Substitutions in a minibinder against D-aminoacyl-tRNA deacylase

The target is D-aminoacyl-tRNA deacylase.

Target sequence: MIALIQRVSEAAVRVDGEVVGEIDTGLLVLLGVEKDDDEAKAKRLMERVTTYRVFEDDEGKMNLNVKQVNGKVLVVSQFTLPADTKKGTRAGFSRGAHPADAERLYDYFSDLCEQELPTERGRFAADMKVSLINDGPVTFWLQV

Starting binder sequence: GFIRFRITAKGLSEETKEELVALFREQLRNGNFAELIRFLMSLLNEEGIVRSELTISYKSDGTVLQVFRYFDKDGELLLEVELEFELPEDQ

Predicted starting complex, target first:
Amino acid sequence: MIALIQRVSEAAVRVDGEVVGEIDTGLLVLLGVEKDDDEAKAKRLMERVTTYRVFEDDEGKMNLNVKQVNGKVLVVSQFTLPADTKKGTRAGFSRGAHPADAERLYDYFSDLCEQELPTERGRFAADMKVSLINDGPVTFWLQV
Amino acid sequence: GFIRFRITAKGLSEETKEELVALFREQLRNGNFAELIRFLMSLLNEEGIVRSELTISYKSDGTVLQVFRYFDKDGELLLEVELEFELPEDQ
Repeated sequence: MIALIQRVSEAAVRVDGEVVGEIDTGLLVLLGVEKDDDEAKAKRLMERVTTYRVFEDDEGKMNLNVKQVNGKVLVVSQFTLPADTKKGTRAGFSRGAHPADAERLYDYFSDLCEQELPTERGRFAADMKVSLINDGPVTFWLQV
Repeated sequence: GFIRFRITAKGLSEETKEELVALFREQLRNGNFAELIRFLMSLLNEEGIVRSELTISYKSDGTVLQVFRYFDKDGELLLEVELEFELPEDQ
């Protein structure tokens, strides 16, 4: 399971012109669900995301996690993150979970985040417009 | 699988555009799609980019179109990148 995290000063998801999720200071989380992912992987990934030290302390050092700065997370499903192949096969999403498993685990991951800190969501498999103001840039690829 | 990409530079020099196209082609040739997405999410500041936007569109033929847009502090569009993909192979 993959989380591509981006530190933001604001982010929002719009569906049909309407805001369905928005945050101020926090992390935009692009979630990629892989084949053979399960609830245990979702929990481990949530723990990695919410404890990852990517916020600056009062000395300017990246020693703080998103919870320690009273930040929020915005979780957006991204089917294209599992797509990585080195051989001459089609560059494709063969490592990606089927939509039903992806939705179940996206919902489960988002529910776990919401137990830890303020959590907002996109809309699974909808046409989405994601807007953000980057804070940094600080971008990390987390995978379990 | 990956179908295509398109780059439109609206506030960048032709030289900067050519560098970006070459970088994209190298990542795609090497199958480094994850690195390409990471690069697009981190593309900031040195070119005066302050804001970004990602549009995700699910087409009825099972393809996904992603459009990355990058803006300066005045809201002017500097760069647009389109990526088009097929959903998983069992489609």

All structures and changes in binding described here are computed predictions, not measurements.

What happens when the binder's strand residue Tyr58, which rests against target Phe79, Ala125 and Ala126, goes to His? Predicted affinity is essentially unchanged. His keeps the Ala125 contact and the backbone hydrogen bond to target Asp127. An added hydrogen bond to Asp127 may offset the lost packing.

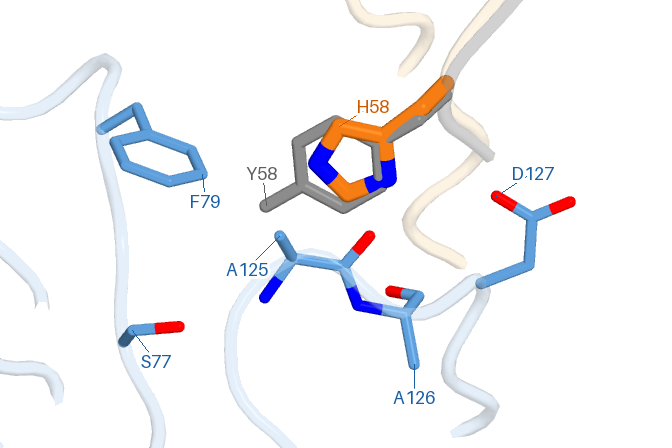
Tyr58 to His near target Phe79, Ala125, Ala126 and Asp127, with the old side chain gray, the new one orange and target residues blue. Only one of the repeated predictions is pictured each time, with dashes for its possible hydrogen bonds; the text follows the consensus of the predictions, so the two can differ.

How does Met41 to Thr fare, at a binder helix position touching target Leu4 and Leu30? It comes out level in the prediction. The shorter Thr only grazes target Thr139, but the binder shifts and its Ile37 reaches Leu4, perhaps compensating.

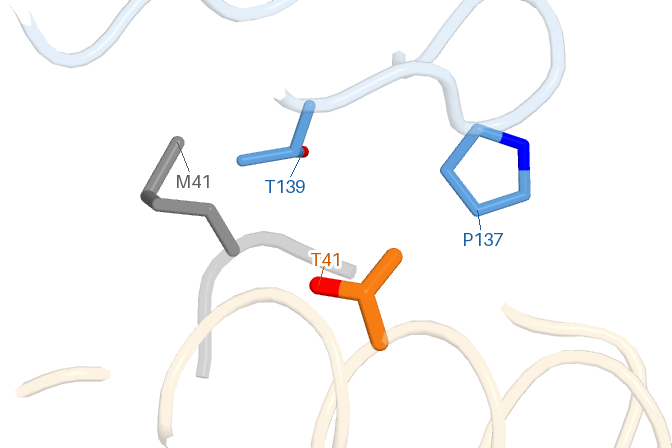
Met41 to Thr near target Pro137 and Thr139, with the old binder overlaid on the new pose.

What about Arg38 to Phe with Phe85 to Tyr? The binder's helical Arg38 brushes target Leu4 and Thr139, and its strand residue Phe85 contacts target Thr80 and Phe93. The model sees little difference. Phe38 settles against Leu4, Thr139, Phe140 and Trp141, while Tyr85 loses Phe93, so gain and loss may cancel.

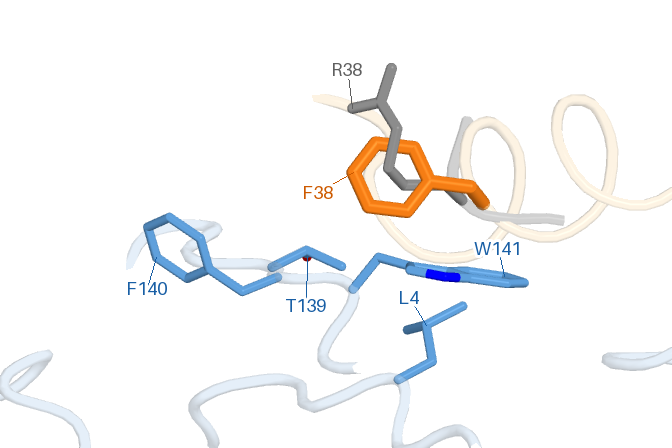
Arg38 to Phe beside target Leu4, Thr139, Phe140 and Trp141.

Phe2, in the binder's first strand, touches target Ala91 and pairs with its backbone. What does Phe2 to Tyr do? The mutant performs about the same in silico. Tyr makes only faint contact, but binder Gly1 takes over the backbone pairing, which may explain the tolerance.

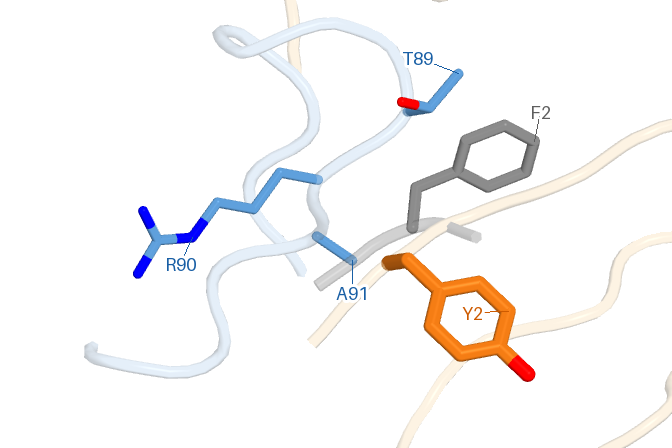
Phe2 to Tyr beside target Thr89, Arg90 and Ala91.

The binder's helical Phe33 lies against target Thr80, Ala83 and Phe93, and its strand residue Arg51 against target Ile133. What follows from Phe33 to Glu with Arg51 to Gln? Predicted affinity holds steady. Glu33 retains only Phe93 and Gln51 skims Leu132 and Ile133, suggesting that neither original side chain is essential here.

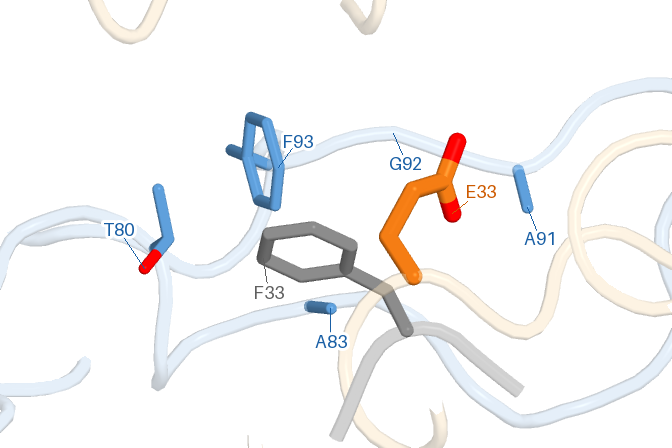
Phe33 to Glu near target Thr80, Ala83 and Phe93.

How does Glu53 to Asp with Pro88 to His compare? The binder's strand residue Glu53 forms a salt bridge with target Lys129, and its loop residue Pro88 touches target Phe93. The pair roughly ties with the working design in the prediction. Asp preserves the charge and the bridge, a plausible reason, while His88 scarcely reaches Phe93.

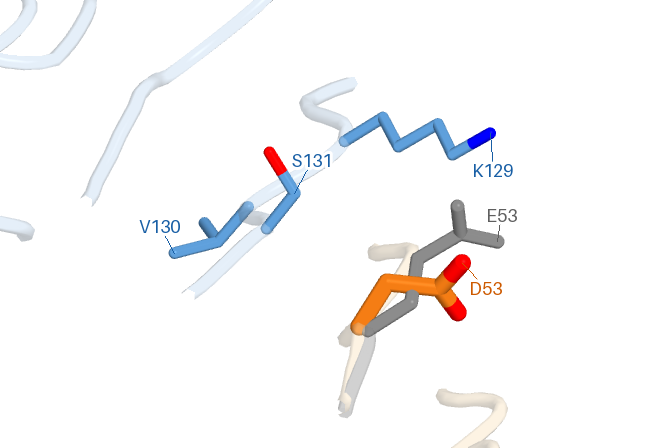
Glu53 to Asp beside target Lys129, Val130 and Ser131.

What if the same salt-bridging binder residue changes alone, Glu53 to Met? Predicted affinity decreases. Uncharged Met only brushes target Val130 and Ser131, so losing the bridge to Lys129 without adequate compensation is the likely cost.

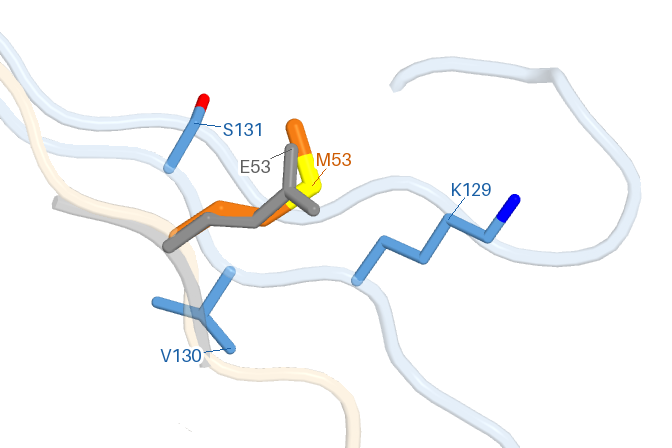
Glu53 to Met beside target Lys129, Val130 and Ser131.

And Glu53 to Leu with Arg38 to Ala, changing the binder's partner for target Lys129 and its light contact with target Leu4 and Thr139? This mutant is about as likely to bind, by the model. The bridge disappears, but Leu53 meets Ser131 and Ala38 meets Leu4. In a shifted pose, binder Gly1 and Ile3 gain backbone bonds to target Ala91 and Thr89, possibly making up the loss.

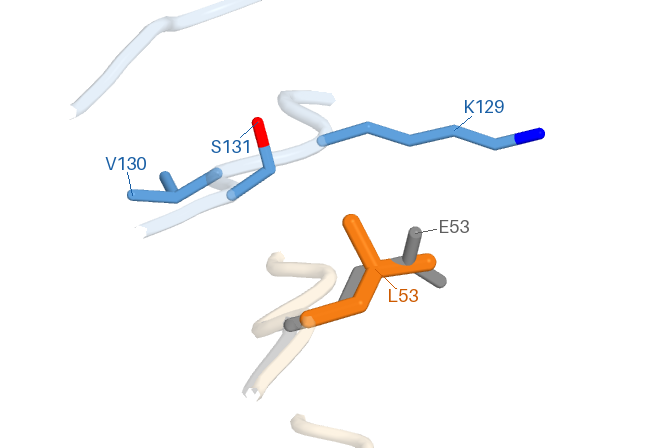
Glu53 to Leu beside target Lys129, Val130 and Ser131.

Binder Phe85 sits against target Thr80 and Phe93. How does Phe85 to His do? The prediction hardly moves. The smaller, more polar ring keeps Phe93 and gives up Thr80, which binder Ile37 picks up, perhaps evening things out.

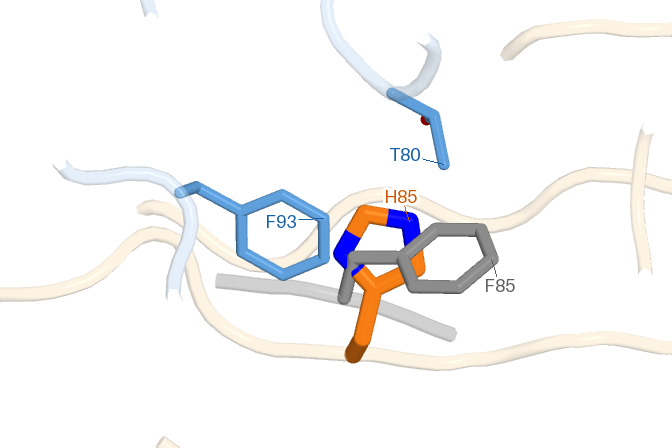
Phe85 to His beside target Thr80 and Phe93.

What comes of Glu53 to Arg with Glu89 to Arg, replacing the binder's bridge to target Lys129 and a loop residue grazing target Ser94? Predicted affinity decreases sharply. Arg53 touches Ser131, Arg89 finds no lasting partner, and the pose moves. Repulsion between Arg53 and Lys129 is plausible, though either substitution could contribute.

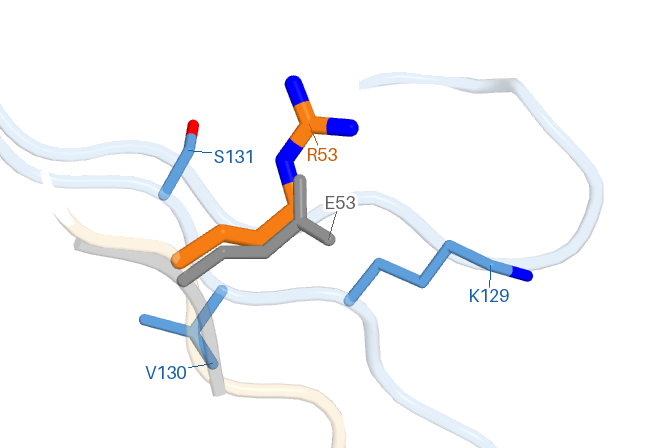
Glu53 to Arg beside target Lys129, Val130 and Ser131.

Thr55, on the same binder strand as Glu53, lightly touches target Met128 and Lys129. What is the effect of Thr55 to Asp? The mutant comes out ahead in the prediction and becomes the working design. Asp55 lies against Lys129, while Glu53 loses its bridge to that residue. Position 55 may be a better place for a negative charge facing this lysine.

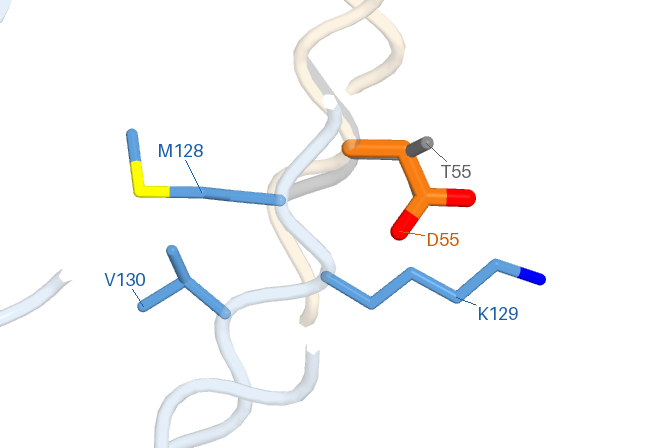
Thr55 to Asp beside target Met128, Lys129 and Val130.

How about Gly31 to Arg with Val50 to Thr? The binder's loop residue Gly31 skims target Asp84 and Ala91, and its strand residue Val50 pairs with the backbone of target Asn134. Predicted affinity stays about level, leaving the working design as it is. Both new residues make only glancing contacts, and the contacts do not explain why losing the pairing costs so little.

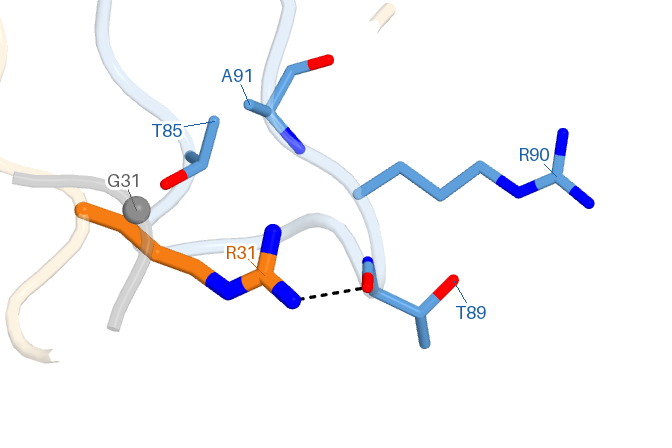
Gly31 to Arg near target Thr85, Thr89, Arg90 and Ala91.

Does Leu87 to Ile matter, where a binder loop leans on target Phe79? It makes no real difference in silico. Ile keeps the contact, presumably because it is similarly sized and equally hydrophobic.

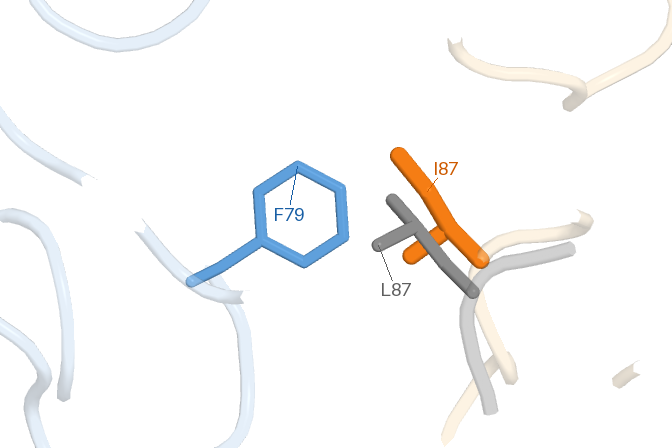
Leu87 to Ile beside target Phe79.

In the binder's third strand, Gln66 hydrogen bonds to target Gln78, while Tyr70 has no stable target contact. What do Gln66 to Asp and Tyr70 to Phe bring? Predicted affinity increases, and both are carried into the working design. Asp66 bonds to both Gln78 and Thr80, while Phe70 stays clear of the target. The pose shifts, bringing binder Phe33 onto target Trp141 and Ile37 onto Leu4 and Trp141. A carboxylate suits these polar partners, but neither substitution is tested alone.

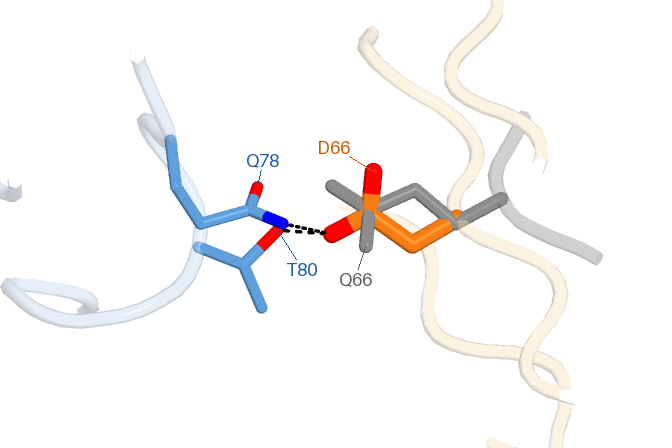
Gln66 to Asp beside target Gln78 and Thr80.

What happens with Asn30 to Ala and Ile37 to Thr, in the binder's helices? Asn30 makes no lasting target contact, whereas Ile37 covers target Leu4 and Trp141. The mutant underperforms the working design in silico. Ala30 remains out of contact, Thr37 touches target Leu81 instead, and binder Phe33 also leaves Trp141. A small polar residue probably suits this hydrophobic patch poorly, though Ala30 may contribute.

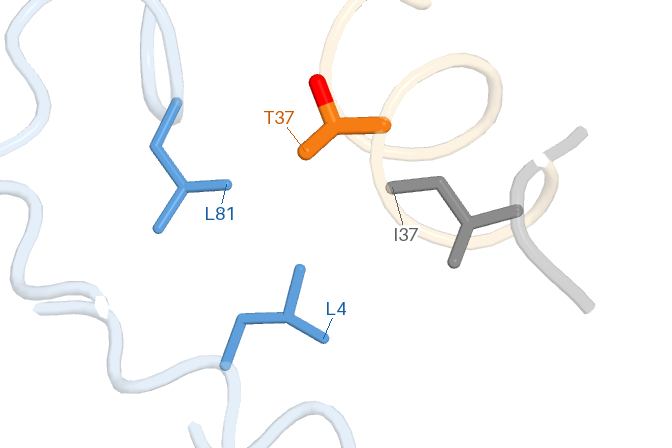
Ile37 to Thr near target Leu4 and Leu81, with the old binder overlaid on the new pose.

The binder's helical Leu44 now has no consistent target contact, and its strand residue Phe68 just brushes target Gln78. How do Leu44 to Ala and Phe68 to Tyr fare? They come out behind in the prediction. Ala44 reaches target Asn134 and Tyr68 still brushes Gln78, but the binder shifts, parting its Phe33, Met41 and Ile49 from target Trp141, Thr139 and Asn134, respectively. The original residues may help hold the binder's shape.

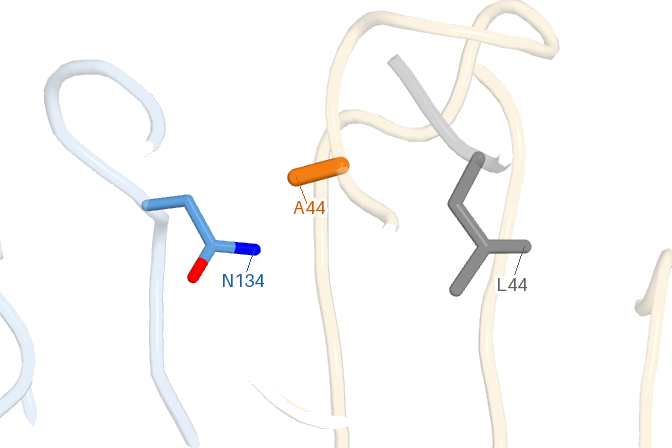
Leu44 to Ala near target Asn134, with the old binder overlaid on the new pose.

What about Ile37 to Thr with Phe85 to Tyr, given that binder Ile37 rests on target Leu4 and Trp141, and Phe85 now on target Thr80 and Ala83? By the model, this mutant is less likely to bind. In a shifted pose, Thr37 touches Leu4 and Leu81 and hydrogen bonds to Thr80, while Tyr85 bonds to Gln78. These polar gains apparently fail to repay the lost packing on Trp141 and Ala83.

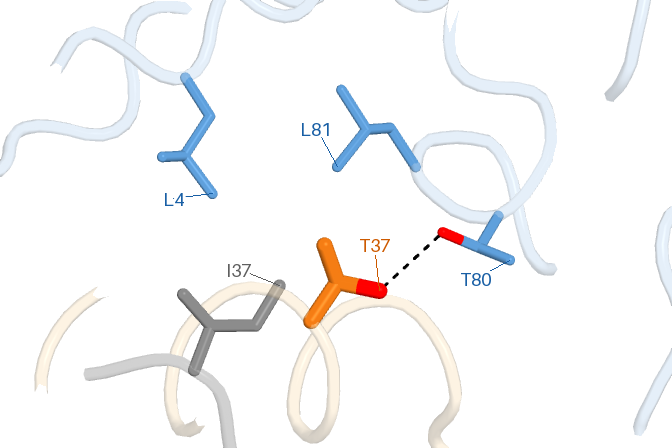
Ile37 to Thr near target Leu4, Thr80 and Leu81, with the old binder overlaid on the new pose.

And Phe85 to Tyr by itself, at that binder contact with target Thr80 and Ala83? Predicted affinity decreases. Tyr hydrogen bonds to Gln78 and Thr80 and touches Phe79 and Thr80, but loses Ala83. Its hydroxyl may compete with binder Asp66 for the same partners, which would fit Tyr being tolerated in the earlier double mutant, before Asp66 was present.

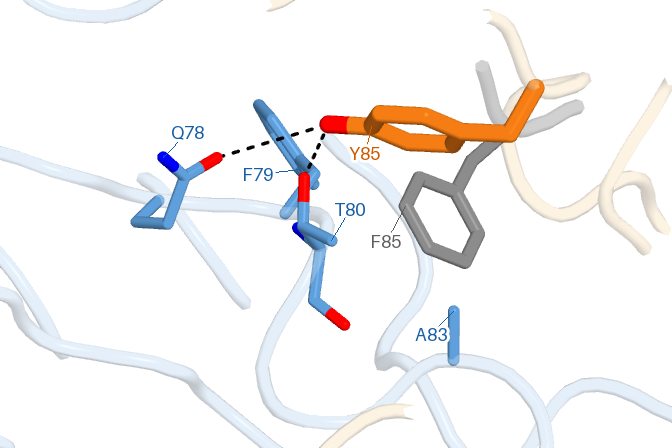
Phe85 to Tyr beside target Gln78, Phe79, Thr80 and Ala83.

The best design overall carries Thr55 to Asp, Gln66 to Asp and Tyr70 to Phe. It comes out far ahead of the start in the prediction, with a confidently modelled interface.

Final binder sequence: GFIRFRITAKGLSEETKEELVALFREQLRNGNFAELIRFLMSLLNEEGIVRSELDISYKSDGTVLDVFRFFDKDGELLLEVELEFELPEDQ

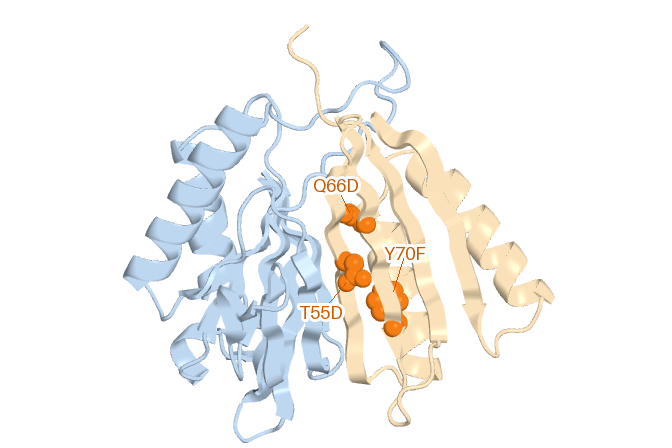
The whole final complex, with the target pale blue, the binder pale orange and side chains that differ from the start as orange spheres.

The predictions favor a binder strand paired with the target's backbone, with binder Val50, Ser52, Leu54 and Ile56 bonding to target Asn134, Leu132, Val130 and Met128, respectively. They favor an acidic side chain facing target Lys129, supplied in the final design by a salt bridge from Asp55. Asp66, bonded to target Gln78 and Thr80, is also favored, at least alongside Phe70.

Hydrophobic packing completes the modelled interface: binder Phe33, Ala34 and Ile37 on target Trp141, Ile37 also on Leu4, Tyr58 and Leu87 on Phe79, and Phe85 on Thr80 and Ala83. The predictions argue against Tyr85 once Asp66 is present, and against Met53 while Glu53 is the partner of Lys129. Less certainly, since these come from paired substitutions, they disfavor a positive charge at 53, a small polar residue at 37, and Ala44 with Tyr68. Extra hydrogen bonds do not reliably raise predicted affinity when they come at the expense of packing.